Biochemist: The target is a phage integrase SAM-like domain-containing protein from Flavobacterium.

Target sequence: MLISIFQYHNNKIKELVGKEYAPGTLELYKTSLSHTIEFLQWKYKVSDIEINKIDRAFITEYEFWLRSVRNCANNTAVKYIKNFSEIMKLCLAND

Starting nanobody, numbered sequentially: EVQLVESGGGLVQAGDSLRLSCTASGRTSSDYVTAWFRQAPGKEREFVSVIWLLSGGTDYADSVRGRFSISADSAKNTVYLQMNSLKPEDTAVYYCAVVDINNVGNVRKPEDYDHWGQGTQVTVSS

Folding the sequences together gives this model.
């Protein structure tokens, strides 16, 4: 499940802030988590989603939602998508 | 150790407006997901509205969508619920609740929230 893995990853980063991670890195991941949760509620009316249901269409719609509904600047949207993609890579590598 | 205090409840007539406040003290955080729930006599707590403080996103129960509006003032550590076009079925004790974004499950379920205020009574007479 995407949100639970994202939350687990953020809690691990939190333990390493000041050692391996800057505080700003954790803030970016927390904001990305918030937007991902909101998008799932907005688009699908769910609190979490299975990783294998995330395809290219999902990513395209999420990018659109970030820029249109949440009115994120392009650079900011790119950062949130990058963090999301990193979580997806970790989920696939472990599963 | 965050403490939440609701205020702004009262007795009003149908069609009136009220604004509720939920003020946080102690360990406050922009990481909170903050929600309003309400409980009418003899009923279970029901979801009213939620705000994700980190992003400013909001959502509403269908029964209040278009009539209620949730907002936040981070400088005052306060979340507001503006209630317009009030109806007798809106009569309830209104509670605010918070949970850290890293621990949230279903934002519409009361059991998924860690900290609660004491509640404020809203009574809407016909």
């Amino acid at each position: 499940m995407l949100i639970s893995i994202f939350q687990y990853h953020n809690n691990k980063i939190k333990e390493l802030v000041g050692k391996e991670y800057a505080p700003g890195t954790l803030e970016l991941y927390k904001t990305s988590l918030s937007h991902t949760i909101e998008f799932l509620q907005w688009k699908y009316k769910v609190s979490d989603i299975e990783i294998n249901k995330i395809d290219r269409a999902f990513i395209t719609e999420y990018e659109f939602w970030l820029r249109s509904v949440r009115n994120c600047a392009n650079n900011t949207a790119v950062k949130y998508i990058k963090n999301f993609s990193e979580i997806m890579k970790l989920c696939l590598a472990n599963d | 150790e965050v403490q939440l205090v609701e205020s702004g409840g009262g007795l009003v007539q149908a069609g009136d407006s009220l604004r509720l406040s939920c003020t946080a003290s102690g360990r406050t955080s922009s990481d909170y997901v903050t929600a309003w729930f309400r409980q009418a006599p003899g009923k279970e707590r029901e979801f009213v509205s939620v705000i994700w403080l980190l992003s400013g996103g909001t959502d509403y129960a269908d029964s209040v969508r278009g009539r209620f509006s949730i907002s936040a003032d981070s400088a005052k550590n306060t979340v507001y619920l503006q209630m317009n076009s009030l109806k007798p079925e809106d009569t309830a004790v209104y509670y605010c609740a918070v949970v850290d974004i890293n621990n949230v499950g279903n934002v519409r379920k009361p059991e998924d929230y860690d900290h609660w205020g004491q509640g404020t009574q809203v009574t809407v007479s016909s």

Structural biologist: All structures and binding effects here are computed, not measured.

Biochemist: Which way would the nanobody mutations p.Gly56Ala and p.Asn103Pro move binding?

Structural biologist: Sharply downward, by prediction. Gly56 in CDR2 only grazes target Arg70, and Asn103 in CDR3 grazes target Gln7, yet the variant finds no reliable pose. Either mutation might restrict its loop's backbone.

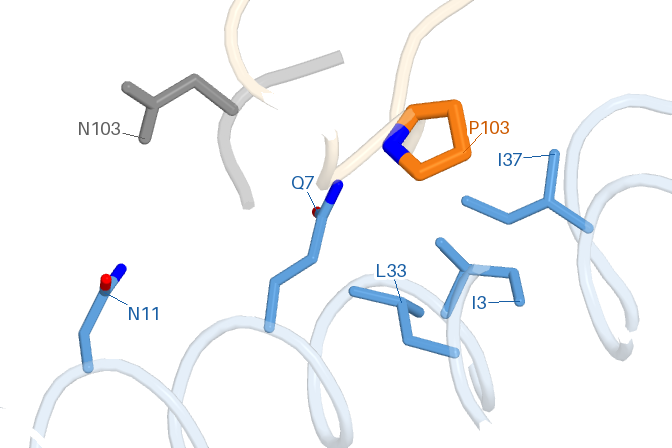
p.Asn103Pro overlaid on the earlier pose near target Gln7 and Asn11, with the old side chain gray, the new orange and the target blue. Throughout, dashed lines are the polar contacts of just the one model drawn; the discussion ignores those that don't recur across predictions.

Biochemist: How do you rate p.Trp52Phe with p.Ser55Thr for affinity?

Structural biologist: Strongly positive, most likely, and this becomes the parent sequence. In CDR2, Phe52 lies against target Ile37 and Glu38, as tryptophan did. Thr55 keeps serine's contact with target His35, hydrogen bond to Glu38 and backbone hydrogen bond to Arg70. These unchanged contacts don't explain the gain.

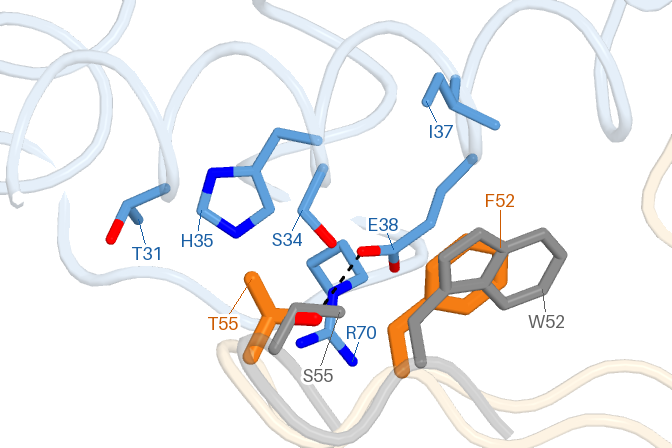
p.Trp52Phe and p.Ser55Thr beside target His35, Ile37, Glu38 and Arg70.

Biochemist: Will the target be bound less tightly after p.Thr55Trp and p.Gly57Glu?

Structural biologist: Yes, far less tightly in the model, with no convincing pose. Tryptophan removes the hydroxyl suited to target Glu38, while glutamate puts negative charge near that acid, which Gly57 only brushed. Either could be responsible.

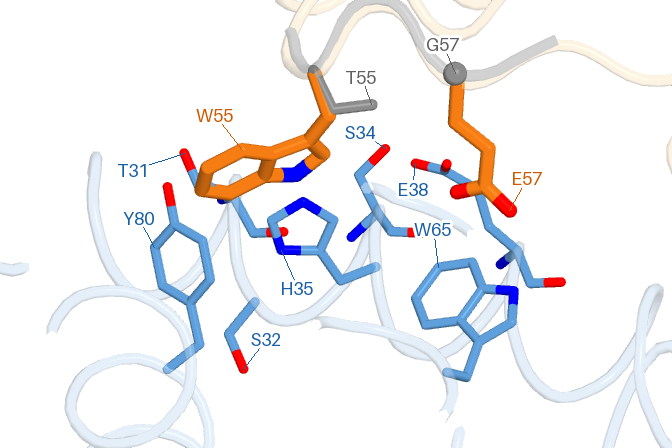
p.Thr55Trp and p.Gly57Glu overlaid on the earlier pose near target His35 and Glu38.

Biochemist: Will p.Gly57Arg and p.Ile101Gln let the binder engage more strongly?

Structural biologist: No, much less strongly, as predicted, and the pose is uncertain. Ile101 in CDR3 rests on target Leu33, Ser34 and Ile37, with a backbone hydrogen bond to Gln7. Polar glutamine may suit that largely greasy patch poorly, or position 57 may lack room for arginine.

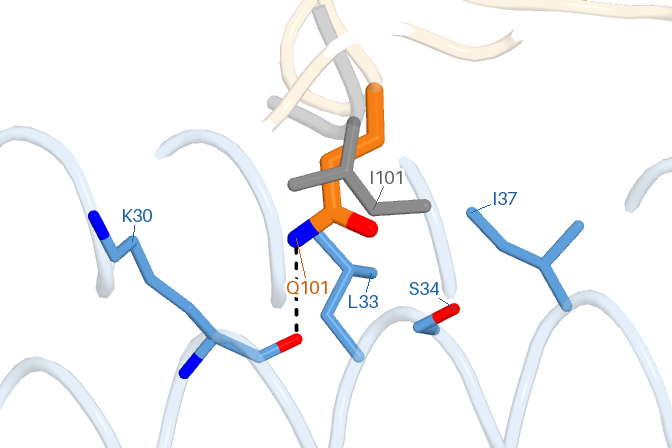
p.Ile101Gln beside target Leu33, Ser34 and Ile37.

Biochemist: Would p.Leu54Ser strengthen the grip?

Structural biologist: No, the modelled grip weakens. Leu54 in CDR2 leans on target Lys30, whereas serine hardly reaches Lys30 or Ser34. Binder Thr55 gains contact with target Thr31 and a hydrogen bond to Ser34, apparently too little to replace the nonpolar packing.

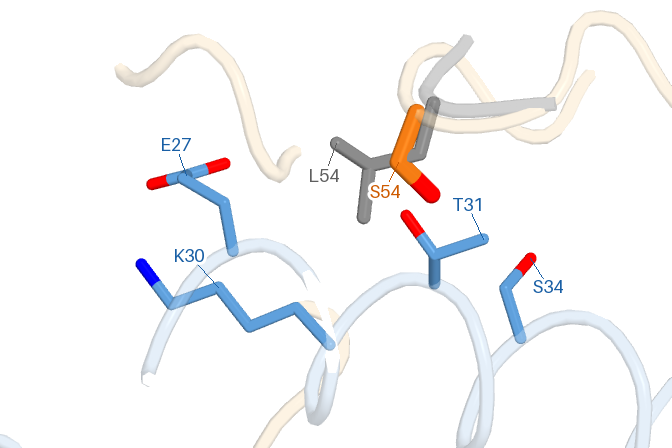
p.Leu54Ser near target Lys30, Thr31 and Ser34.

Biochemist: In what direction would p.Asp31Asn and p.Phe52Tyr move binding?

Structural biologist: Steeply downward in the prediction, leaving no dependable pose. Asp31 in CDR1 forms a salt bridge with target Lys30, despite the like charge of nearby Glu27. Neutral asparagine cannot, though the added hydroxyl at 52 could also matter.

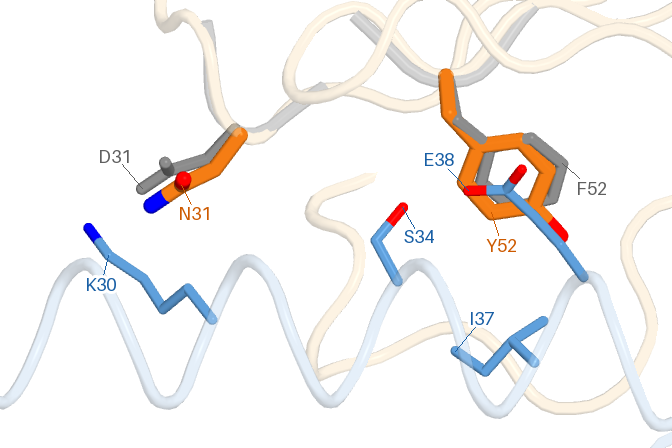
p.Asp31Asn and p.Phe52Tyr overlaid on the earlier pose near target Lys30, Ile37 and Glu38.

Biochemist: Rate p.Asp31Phe with p.Phe52Arg for affinity.

Structural biologist: Very negative, most likely, and no pose is trustworthy. The pair removes both the acid facing target Lys30 and the ring against Ile37 and Glu38, so I can't apportion the loss.

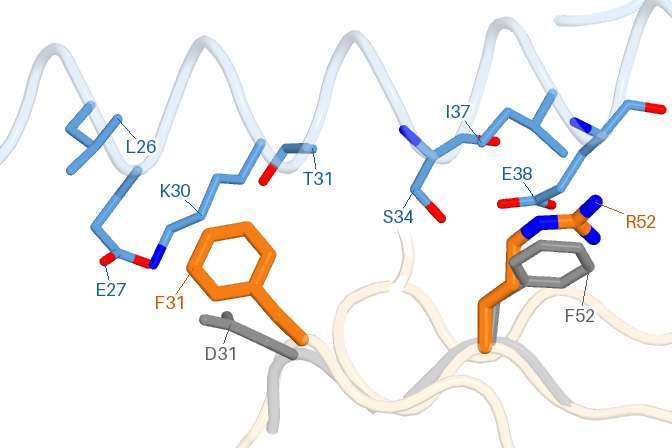
p.Asp31Phe and p.Phe52Arg overlaid on the earlier pose near target Lys30, Ile37 and Glu38.

Biochemist: Does p.Thr55Ser leave the target less tightly bound?

Structural biologist: Yes, the prediction is looser binding. Serine keeps the hydrogen bonds to target Glu38 and Arg70 and adds one to Ser34, but loses the packing against His35. Threonine's methyl group therefore seems useful.

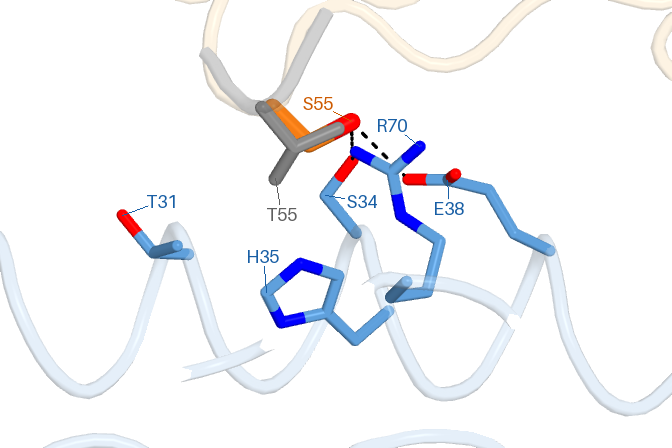
p.Thr55Ser among target Ser34, His35, Glu38 and Arg70.

Biochemist: Will p.Phe52His and p.Gly105Leu give stronger engagement?

Structural biologist: No, weaker engagement is expected. Histidine retains contact with target Ile37 and Glu38 and hydrogen-bonds to Ser34, while CDR3 position 105 skims target Ser47 either way. Binder Asn102 gains a hydrogen bond to target Asn11, and binder Asp31 moves away from Glu27. Those seemingly helpful shifts leave the decline unexplained.

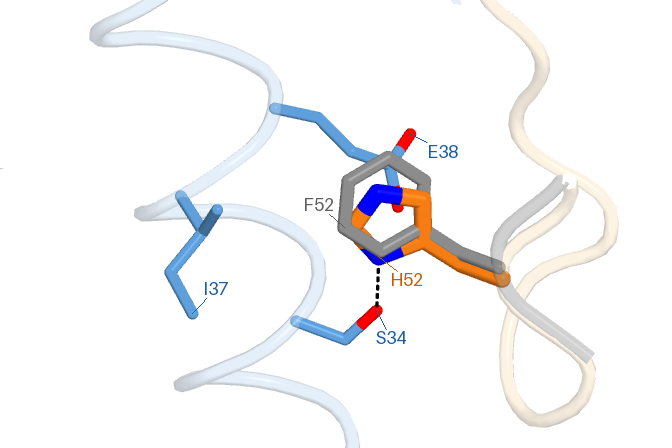
p.Phe52His beside target Ser34, Ile37 and Glu38.

Biochemist: Would p.Phe52Ile strengthen the hold?

Structural biologist: No, it greatly weakens the computed hold. Isoleucine still meets target Glu38 but loses Ile37. A flat ring apparently spans the two better than a branched chain.

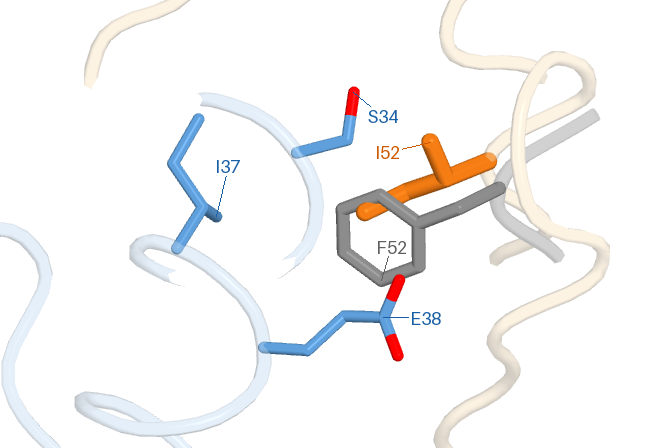
p.Phe52Ile near target Ile37 and Glu38.

Biochemist: Where would p.Leu54Ile move binding?

Structural biologist: Upward, by prediction, making this the parent sequence. Isoleucine sits on target Lys30 as leucine did, and binder Thr55 now also touches target Thr31. Branching nearer the backbone may settle the loop while preserving nonpolar contact with lysine's hydrocarbon stem.

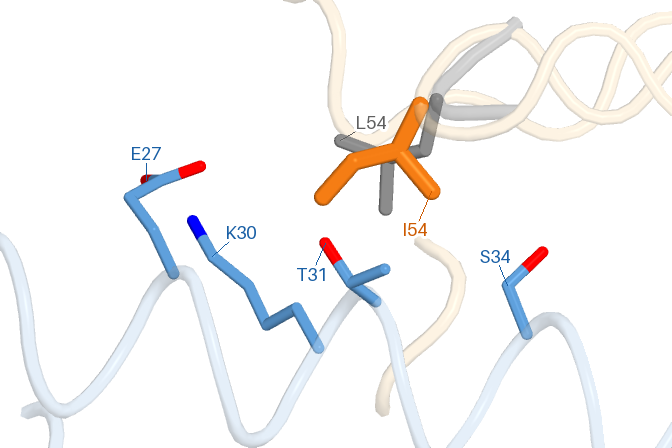
p.Leu54Ile beside target Lys30 and Thr31.

Biochemist: Are p.Gly57Asp and p.Val107Gln positive, negative or null for affinity?

Structural biologist: Heavily negative, most likely, with no credible pose. Gly57 lies at the fringe of target Glu38 and Arg70, and Val107 in CDR3 at the fringe of Ile37 and Gln41. Every replacement of Gly57 so far accompanies a large predicted loss, though always alongside another mutation.

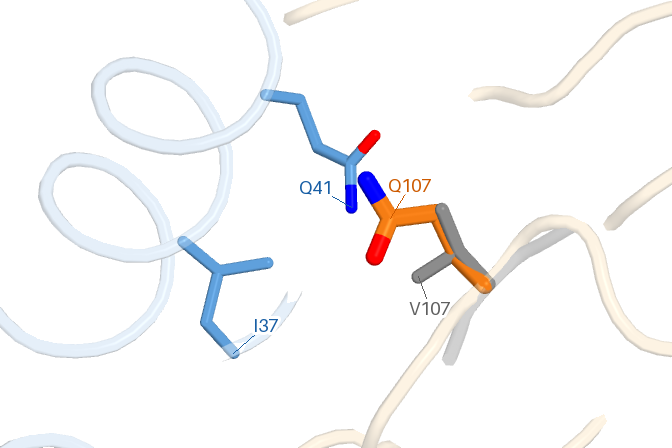
p.Val107Gln overlaid on the earlier pose near target Ile37 and Gln41.

Biochemist: Will binding be looser after p.Phe52Tyr and p.Asn103Gln?

Structural biologist: No, tighter in the model, and both join the parent sequence. Tyr52 keeps the ring against target Ile37 and Glu38. Gln103 grazes only target Gln7, where asparagine also grazed Asn11. Neither change clearly explains the gain, but tyrosine's acceptance here suggests that losing binder Asp31 was the trouble in the earlier tyrosine round.

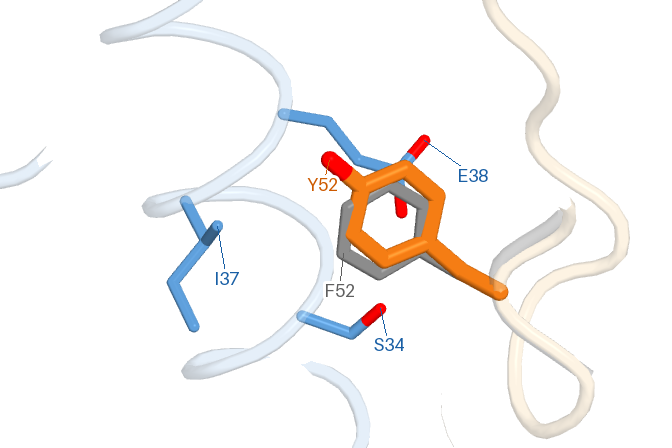
p.Phe52Tyr beside target Ser34, Ile37 and Glu38.

Biochemist: Will p.Tyr52Val let the binder engage more strongly?

Structural biologist: No, far less strongly, by computation. Valine loses target Ile37 and scarcely reaches Ser34 or Glu38, although binder Asn106 picks up target Ser47. As with isoleucine, the ring's reach seems to be missed.

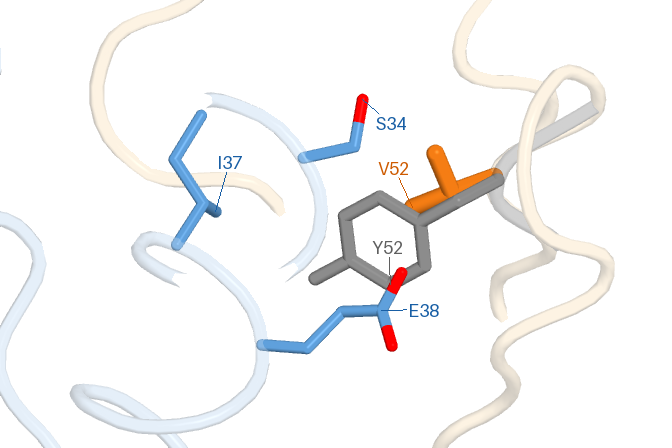
p.Tyr52Val near target Ser34, Ile37 and Glu38.

Biochemist: Would p.Asn102Tyr firm up the grip?

Structural biologist: No, the predicted grip is much weaker. This CDR3 position trades a hydrogen bond with target Asn10 for packing against Gln7 and Leu33. Binder Asp31 also draws away from target Glu27 and stops packing against Lys30, and binder Tyr52 loses Ile37. The bulky ring may shift the whole nanobody.

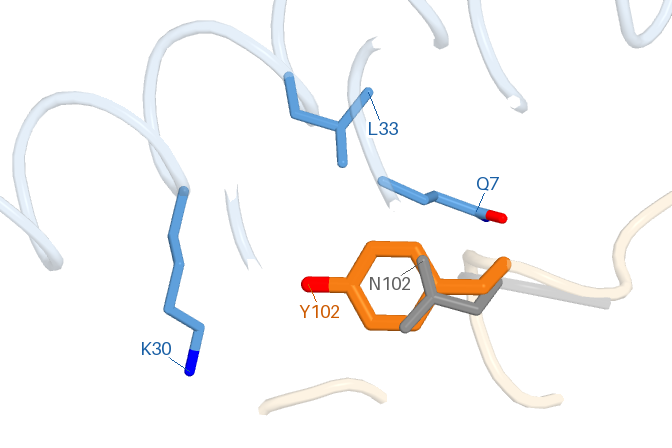
p.Asn102Tyr near target Gln7 and Leu33, with the old binder overlaid on the new pose.

Biochemist: Which way would p.Tyr52Trp and p.Val99Glu move binding?

Structural biologist: Far downward, the model says, with no settled pose. Tryptophan reached target Ile37 and Glu38 in the starting design, so it can fit. Val99 in CDR3 has no consistent target contact, and a charge there might disturb the loop, but the effects aren't separable.

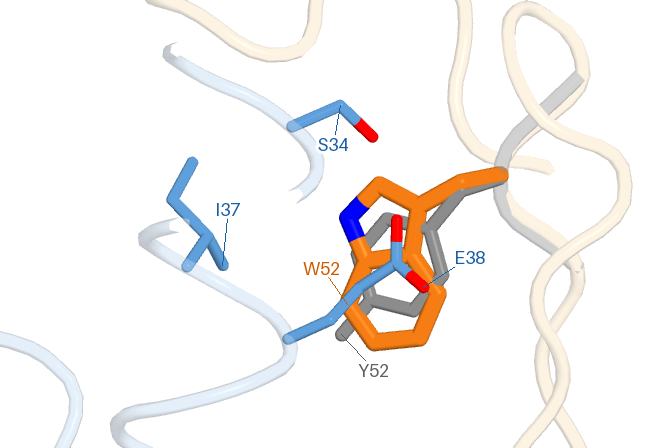
p.Tyr52Trp overlaid on the earlier pose near target Ile37 and Glu38.

Biochemist: How does p.Thr55Leu rate for affinity?

Structural biologist: Strongly negative, most likely, and no clear pose emerges. Threonine fits against target Thr31 and His35 while hydrogen-bonding to Glu38 and, through its backbone, Arg70. Leucine is larger and has no hydroxyl, so it probably suits this polar niche badly.

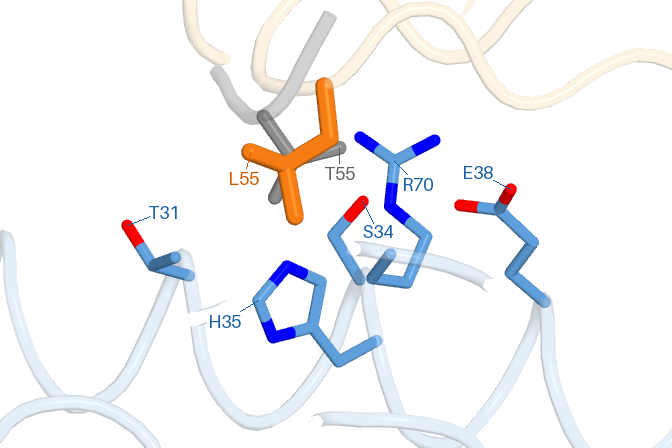
p.Thr55Leu among target Thr31, His35, Glu38 and Arg70.

Biochemist: Will the target be held less tightly after p.Gly105Pro?

Structural biologist: Yes, much less tightly, as modelled. Proline, like glycine, only skims target Ser47. Binder Val104 gains target Ile3 and Ser47, and binder Asn102 a backbone hydrogen bond to Gln7. However, binder Asp31 withdraws from target Glu27 and its packing against Lys30, and binder Tyr52 loses Ile37. A stiffened CDR3 may tilt the other loops away.

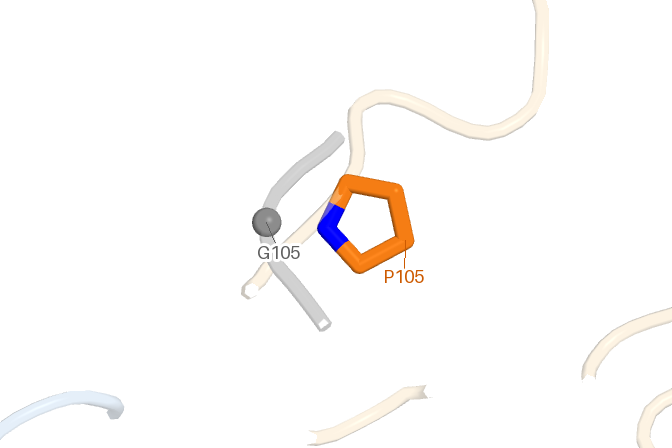
p.Gly105Pro, with no target residue close enough to draw.

Biochemist: Will p.Ile54Leu make the binder engage more strongly?

Structural biologist: No, predicted engagement falls. Leucine still rests on target Lys30, and binder Asn106 gains Ser47, but binder Thr55 loses target Thr31. That mirrors the earlier swap, supporting isoleucine here.

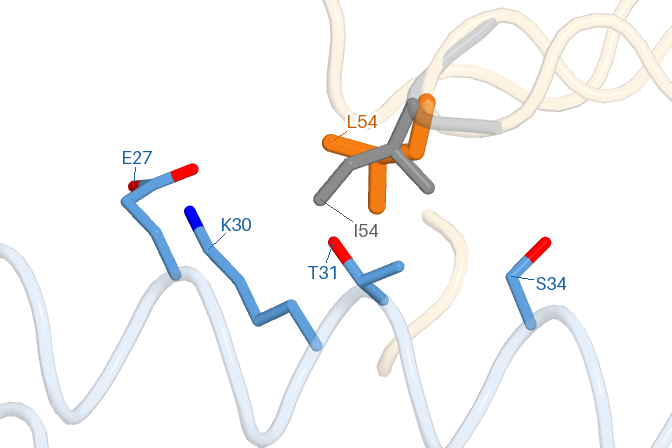
p.Ile54Leu beside target Lys30 and Thr31.

Biochemist: Which design comes out best overall?

Structural biologist: The one carrying p.Trp52Tyr, p.Leu54Ile, p.Ser55Thr and p.Asn103Gln. It is predicted to bind far better than the start, with a confidently modelled interface.

Final sequence: EVQLVESGGGLVQAGDSLRLSCTASGRTSSDYVTAWFRQAPGKEREFVSVIYLITGGTDYADSVRGRFSISADSAKNTVYLQMNSLKPEDTAVYYCAVVDINQVGNVRKPEDYDHWGQGTQVTVSS

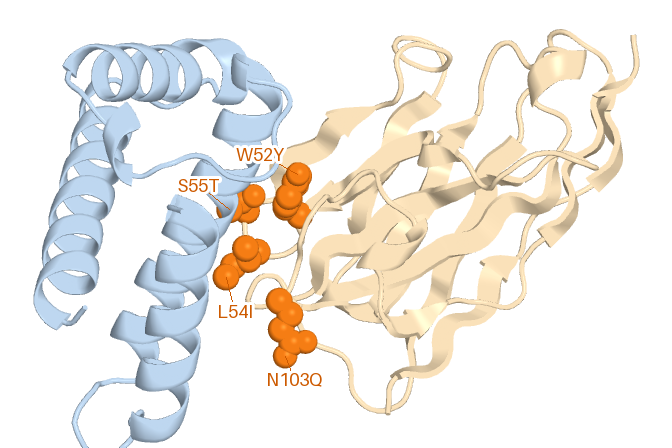
The final complex, with the target pale blue, the binder pale orange and side chains differing from the start as orange spheres.

Biochemist: So what does this target want from a binder?

Structural biologist: The predictions favor coverage of its helical face by all three loops. In CDR2, that means a tyrosine or phenylalanine ring at 52 across target Ile37 and Glu38, and isoleucine at 54 against Lys30. At 55 they favor small, hydroxyl-bearing threonine, meeting target Thr31, His35, Glu38 and Arg70.

In CDR3, they favor the compact amide of Asn102 facing target Asn10. Nonpolar Ile101 covers target Leu33, Ser34 and Ile37, and its backbone and that of binder Val104 hydrogen-bond to Gln7. In CDR1, Asp31 pairs with target Lys30. Asp31 and Ile101 look worth keeping, though neither is mutated alone.

They disfavor branched aliphatic residues at 52, serine at 54, bulk at 55 or 102, and proline at 105, with more tentative warnings against replacing Gly56 or Gly57. Extra contacts don't appear to pay when the packing on target Lys30 or Ile37 is lost.